A tyrosine on a short strand is the landmark of this site on a LysR family transcriptional regulator from Faecalitalea cylindroides. Nearby lie a turn bearing an arginine, a hydrophobic patch and a helix presenting a lysine.

Target sequence: MDIDRCKALIYAIDTGSLFAAAGKLNITTSGISKMMSTFEHEIGFELLYRNRGGVIPTKKCLDILPSIRQLVEQNEMCDKLVETISEQPQGRIKIGCAHHAYLSW

Starting minibinder, 89 residues: EIEVPNSLKHSPEAFKKGLRLKRRLIDSGQAKLKVLAYSKKDKGEFKPKTIELTPDIELYGADYISKNTLRFILEDKDDNVYRADVKLN

The predicted pose of the binder on its target:
């Protein structure tokens, strides 16, 4: 399951618009539409009712969506930890909320 | 920044809240919702309209889009799907 397609799905649902989601991802509206069609083809069912007027998730999409959100969240936590480590000249981490950000994976 | 806001989206808690809010709106007579409507049979464009919630219109999903707003996903018996943003107050 491709993380970029998972992110695109979440943005489309949260904004309610492929156009808005494409803007958040710096890709074209046709590009995100193709990503969604490819995603749907690979998993074997439709995820979104979509056209120029908006986006509504299907029932099957809602069944899988919590797992997709969790997957993307874990990926983002990994990305942030990598960024934090790369910004440490001395190998120490300073995190504004909790010392456990990189330990919660 | 390390808040886990998305793990609660589409949660059983949000769905239960949506069911209670739907019932409250119907019972209080405040059941008119502005929606985006989509016909699965016609696969037409999304159309803004106002619908009246009834017990026959099923809530299939509810999610917080802000602390004070739930997004409803609804379906009626005629294969119409609706999206509505409903204030919690």
């Amino acid at each position: 399951m491709d993380i970029d397609r998972c992110k695109a799905l979440i943005y489309a649902i949260d904004t309610g618009s492929l156009f808005a989601a494409a803007g958040k991802l710096n890709i074209t509206t046709s590009g995100i539409s193709k990503m969604m069609s490819t995603f749907e083809h690979e998993i074997g069912f439709e995820l979104l009712y979509r056209n120029r007027g908006g986006v509504i998730p299907t029932k099957k999409c809602l069944d899988i969506l919590p797992s997709i959100r969790q997957l993307v969240e874990q990926n983002e936590m990994c990305d942030k930890l990598v960024e934090t480590i790369s910004e440490q000249p001395q190998g120490r981490i300073k995190i504004g909320c909790a010392h456990h950000a990189y330990l919660s994976w | 920044e390390i808040e886990v806001p998305n793990s609660l989206k589409h949660s059983p808690e949000a769905f239960k809240k949506g069911l209670r809010l739907k019932r409250r709106l119907i019972d209080s007579g405040q059941a008119k919702l502005k929606v985006l409507a989509y016909s699965k049979k016609d696969k037409g464009e999304f159309k803004p309209k106002t619908i009246e919630l009834t017990p026959d219109i099923e809530l299939y999903g509810a999610d917080y889009i802000s602390k004070n707003t739930l997004r409803f996903i609804l379906e009626d018996k005629d294969d119409n799907v609706y999206r509505a943003d409903v204030k919690l107050n």

All structures and binding effects here were computed, and would need confirming by experiment.

In the starting model, binder Y38, K40, F46 and V81 gathered around target Y49, while binder E45 and E75 formed salt bridges with target R52 and K59. Each candidate was made from the working design, the best so far. Substitutions always refer to the binder.

## Candidate 1: Y82R

Y82 only grazed target I56. The Y82R variant had far lower predicted affinity than the starting design, and no reliable binding pose emerged. Its neighbours V81 and R83 both contacted the target, so losing the ring may have unsettled that strand.

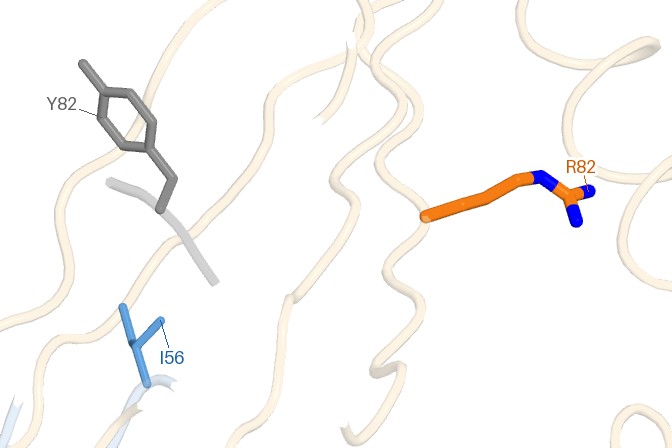
Y82R overlaid on the earlier pose, with the old side chain gray, the new one orange and target I56 blue. Dashes in these pictures mark polar contacts in a single prediction; some don't hold up in repeat predictions, and the text doesn't count them.

## Candidate 2: E1V/E3D/Y38R/E75Q

Y38 rested against target Y49 and E75 paired with target K59, while E1 and E3 had no lasting contacts. The set was likely a large setback for predicted binding. The binder could not be placed with confidence, perhaps because an aromatic contact and a charge pair were removed together.

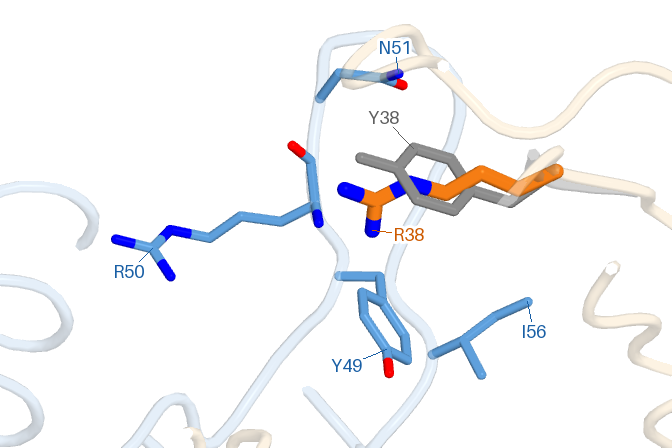
Y38R overlaid on the earlier pose, near target Y49, R50, N51 and I56.

## Candidate 3: F46I

F46 lay across the target hairpin running from Y49 to I56. Grafting F46I onto the working design improved its predicted grip, and it was kept. Isoleucine retained most of the packing and made a backbone hydrogen bond to target N51. The smaller, branched side chain may have let the backbones approach more closely.

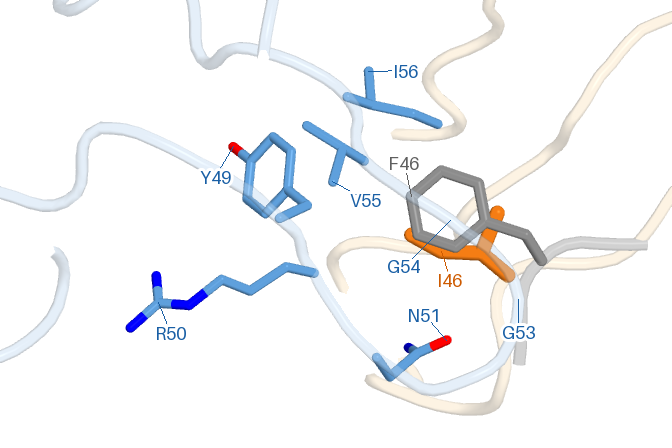
F46I beside target Y49, N51, G53 and I56.

## Candidate 4: L36F

L36 brushed target G53 and I56. L36F was predicted to make the binder less potent. The ring touched the same residues just as lightly, while binder I46 traded target R50 for V55. The extra bulk seemed to disturb nearby packing without adding much.

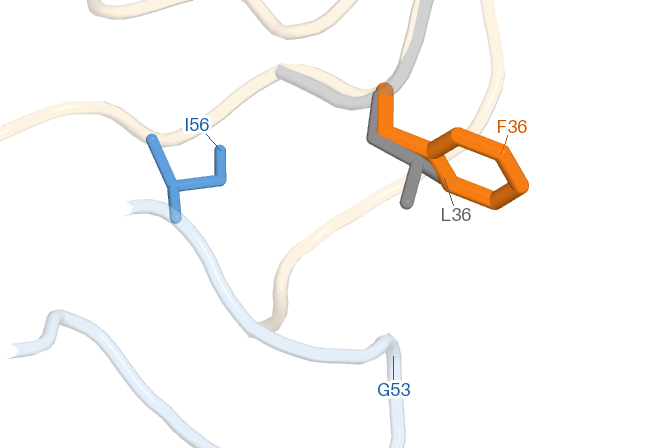
L36F beside target G53 and I56.

## Candidate 5: K17E

K17, in the binder's helix, had no regular target partner. Predicted affinity with K17E was similar, and it was not adopted. Glutamate found no partner either. Binder D63 lost both a salt bridge to target R69 and an unfavorable approach to target D14, effects that may have cancelled.

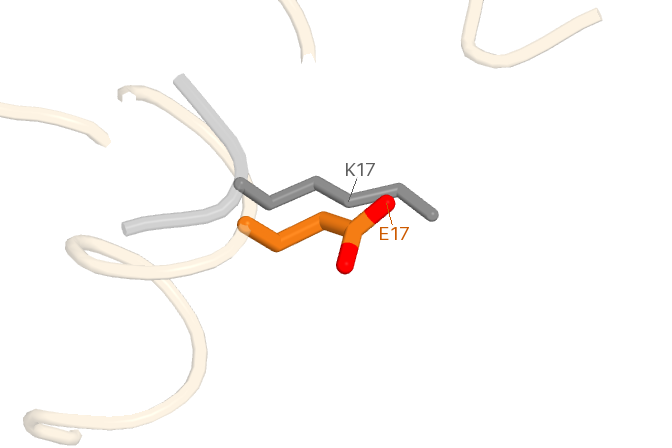
K17E, with no target residue near enough to draw.

## Candidate 6: E58N/V81I

V81 nestled against target Y49 and I56, while E58 had no stable contact. This pair was likely a setback for predicted binding. Although larger, isoleucine only skimmed those target residues, suggesting that valine fitted better, but E58N could also have contributed.

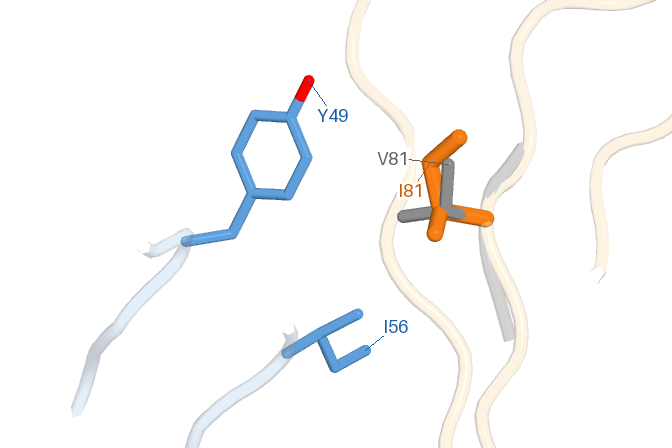
V81I beside target Y49 and I56.

## Candidate 7: S11E/K22A/I65L/I73Y

I73 leaned on target P57 and L62, I65 grazed target D14, and S11 and K22 made no lasting contact. Adding these substitutions tightened the modelled grip, and all were carried forward with F46I. Y73 kept the same partners, and the other new residues had none. A ring often sits well against proline, though its contribution was not isolated.

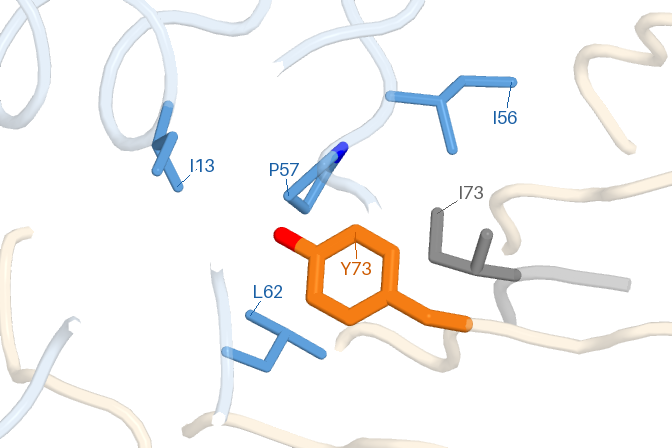
I73Y among target I13, I56, P57 and L62.

## Candidate 8: K40F/Y60L

K40 lay against target Y49. Y60 hydrogen-bonded to the backbone of target P57 and covered K59 and L62. The pair was expected to leave the binder far less potent, and gave no trustworthy pose. Leucine lacks tyrosine's ring and hydroxyl, a plausible cost that could not be separated from K40F.

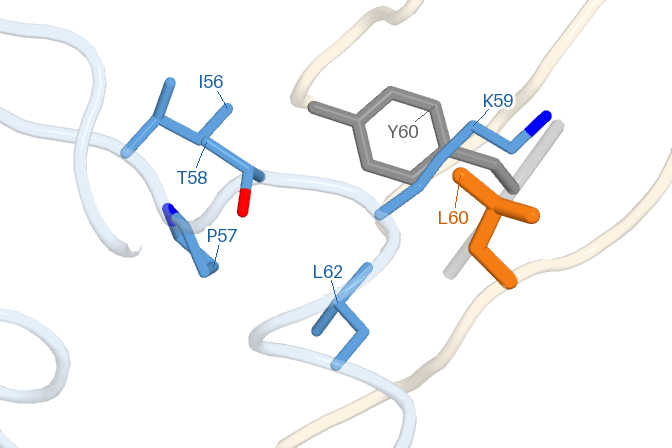
Y60L near target P57, K59 and L62.

## Candidate 9: R24E/V35A

Neither R24 nor V35 engaged the target consistently. The variant had higher predicted affinity and became the working design. The new residues also stayed out of contact, but the pose shifted and binder E45 gained packing against target R52. The benefit was presumably indirect, perhaps through how the binder's helix and sheet settled.

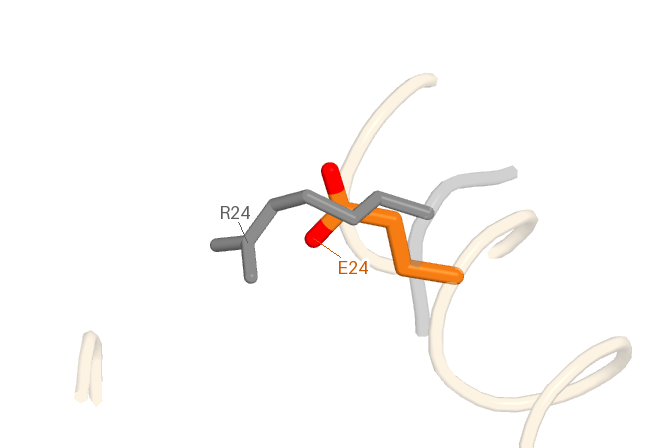
R24E, with no target residue within drawing range.

## Candidate 10: E3F/H10E

H10 touched target P66, while E3 had no settled partner. The predictions made this a likely setback. Neither new residue held a contact, and in a shifted pose the backbone hydrogen bond to target N51 passed from binder A37 to G44. Losing the proline contact may have loosened one edge of the interface.

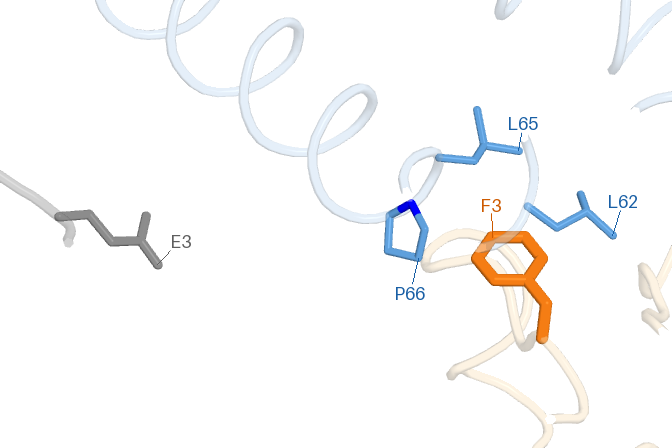
E3F near target L62, L65 and P66, with the old binder overlaid on the new pose.

## Candidate 11: R71P

R71 lightly touched target I13, T15 and G16. Introducing R71P greatly loosened the predicted grip. Proline made no stable contact, and the binder shifted, separating its L36 from target G53. Proline has no backbone NH and restricts the chain, so it probably distorted this strand.

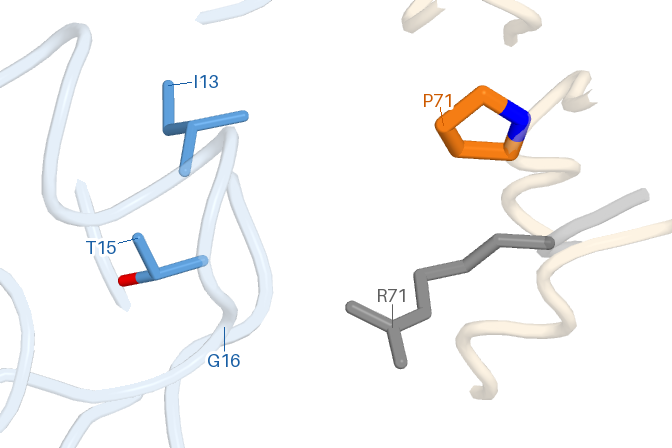
R71P beside target I13, T15 and G16.

## Candidate 12: E1L/N6Q/L8A/G61L

G61 just reached target L62, while loop residues E1, N6 and L8 had no persistent contacts. The set was predicted to render the binder much less potent. L61 packed against target L62 and the pose moved. The added side chain may have forced that movement, though the loop changes could also have mattered.

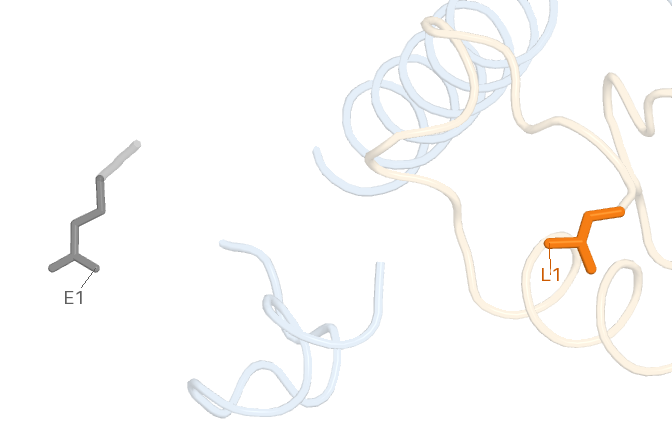
E1L, with the old binder overlaid on the new pose and no target residue close enough to show.

## Candidate 13: N6D/L36K/E45D/P48N

L36 covered target G53 and G54. E45 lay along target N51 and R52, holding the latter by a salt bridge and a hydrogen bond to its backbone. N6 and P48 had no regular partners.

This variant's predicted affinity was lower. In a shifted pose, D45 kept only the salt bridge and K36 merely grazed target G53 and I56. Aspartate's shorter reach and the loss of leucine's packing were both plausible causes.

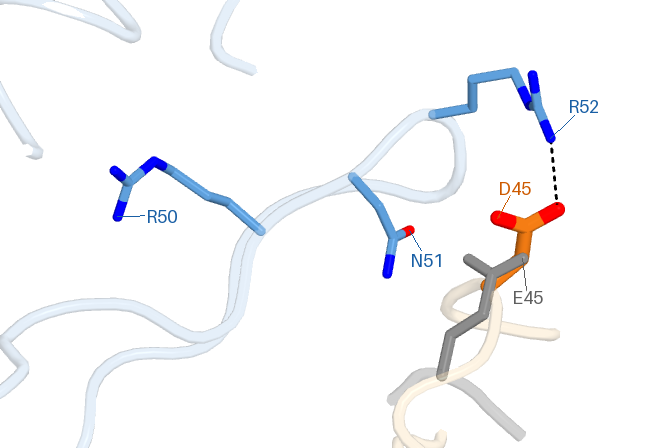
E45D beside target R50, N51 and R52.

## Candidate 14: E1V/L36I/Y38D/K40E

Y38 and K40 both lay against target Y49, L36 met target G53 and G54, and E1 was unengaged. The combination was likely a major setback for computed binding, with no dependable pose. Carboxylates are costly to bury and probably made poor neighbours for the target's ring, although no substitution was tested alone.

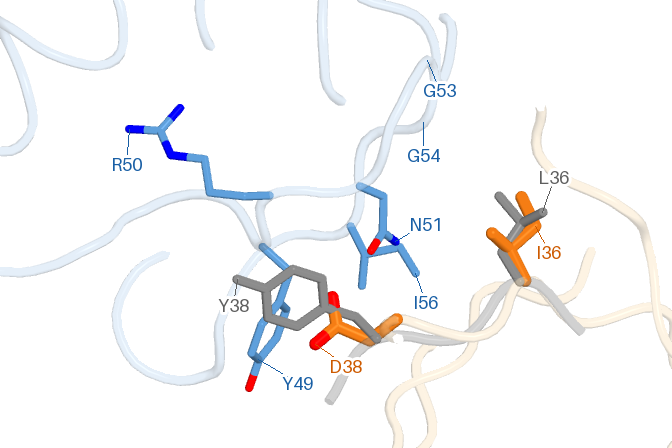
L36I and Y38D near target Y49, N51, G53 and G54.

## Candidate 15: E1R/V4K/E58D/Y60M

E58 by now formed a salt bridge with target K59, and Y60 held target P57, K59 and L62. E1 and V4 had no lasting contacts. Grafting on this set sharply weakened the modelled grip. The pose moved, D58 lost the salt bridge, and M60 kept the packing without the hydrogen bond. Those polar losses could explain the result, as could added positive charge facing a basic site.

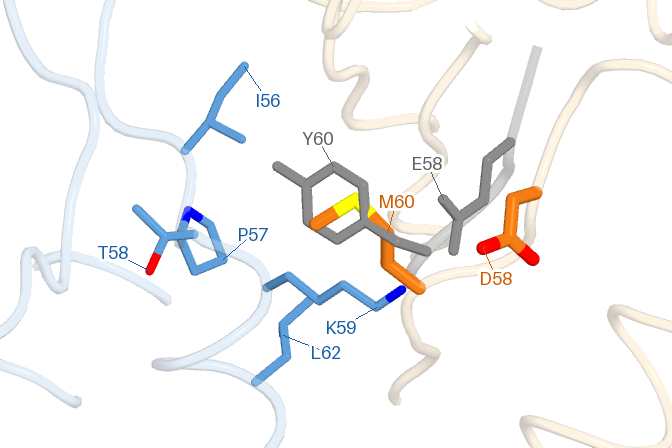
Y60M and E58D near target P57, K59 and L62.

## Candidate 16: E1T

E1 had no consistent hold on the target. E1T was expected to leave the binder about equally potent, and was not kept. The pose shifted, but threonine also lacked a partner, suggesting that this terminal negative charge mattered little.

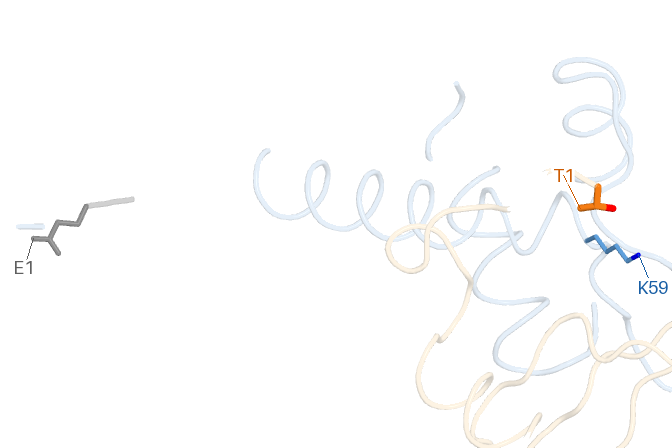
E1T and target K59, with the old binder overlaid on the new pose.

## Candidate 17: E1R/Y60W

Y60 bonded to the backbone of target P57 and rested on K59 and L62, while E1 remained unengaged. This pair was likely a large setback for predicted affinity. Tryptophan spread over target T58, K59 and L62, but the hydrogen bond disappeared and the pose changed. The missing hydroxyl was a reasonable suspect, though E1R, shared with candidate 15, could not be excluded.

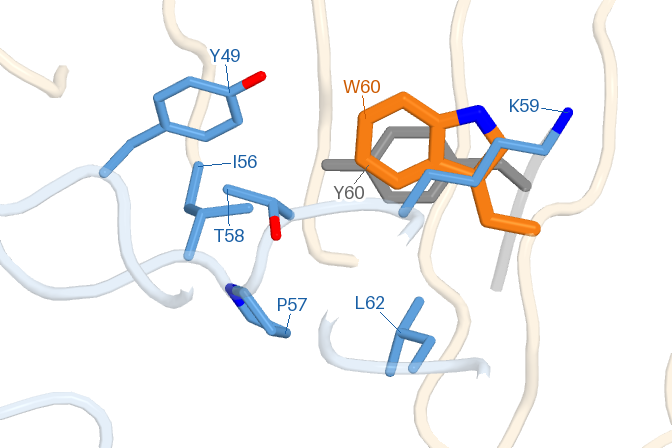
Y60W near target P57, T58, K59 and L62.

## Candidate 18: A37Q/G61L

A37 made a backbone hydrogen bond to target N51, and G61 skimmed target L62. Adding this pair greatly loosened the predicted grip, leaving no convincing pose. Both substitutions enlarged small residues close to the target, so crowding was a likely cause.

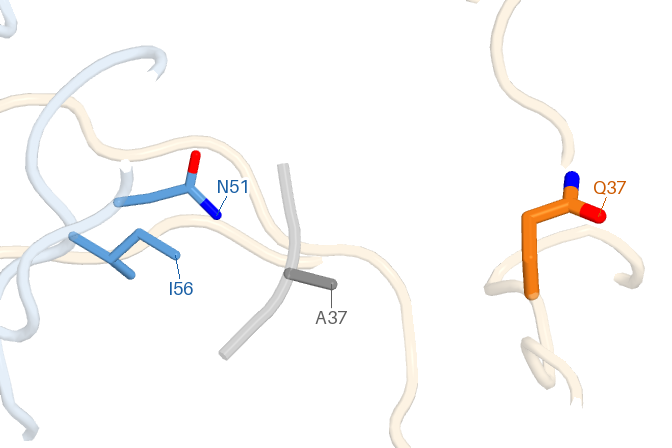
A37Q overlaid on the earlier pose, near target N51 and I56.

## What the predictions favor

The best design was candidate 9, carrying S11E/K22A/R24E/V35A/F46I/I65L/I73Y. It was predicted to bind far better than the start, with a confidently modelled interface.

Final sequence: EIEVPNSLKHEPEAFKKGLRLARELIDSGQAKLKALAYSKKDKGEIKPKTIELTPDIELYGADYLSKNTLRFYLEDKDDNVYRADVKLN

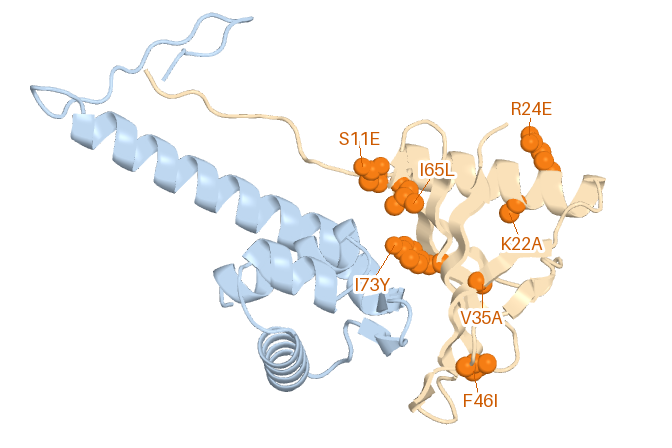
The final complex, with the target pale blue, the binder pale orange and side chains that differ from the start as orange spheres.

At the target's hairpin, the predictions favor binder Y38, K40 and V81 packed around Y49, and a leucine at binder position 36 over the glycines of the turn. A small A37 and a branched I46 supply backbone hydrogen bonds to target N51, while the long acidic E45 reaches target R52. Binder R83 covers target I56 and bonds to the backbones of G16 and V55.

Toward the target's helix, they favor tyrosines at binder positions 60 and 73 beside P57, glutamates at 58 and 75 for target K59, and binder H10 against target P66. Many of these preferences rest on grouped substitutions and remain tentative.

The predictions argue most directly against proline at binder position 71, arginine at 82 and phenylalanine at 36. Less directly, they discourage charge at 38, shorter acids at 45 and 58, extra bulk at 37, 61 and 81, and giving up the tyrosine at 60.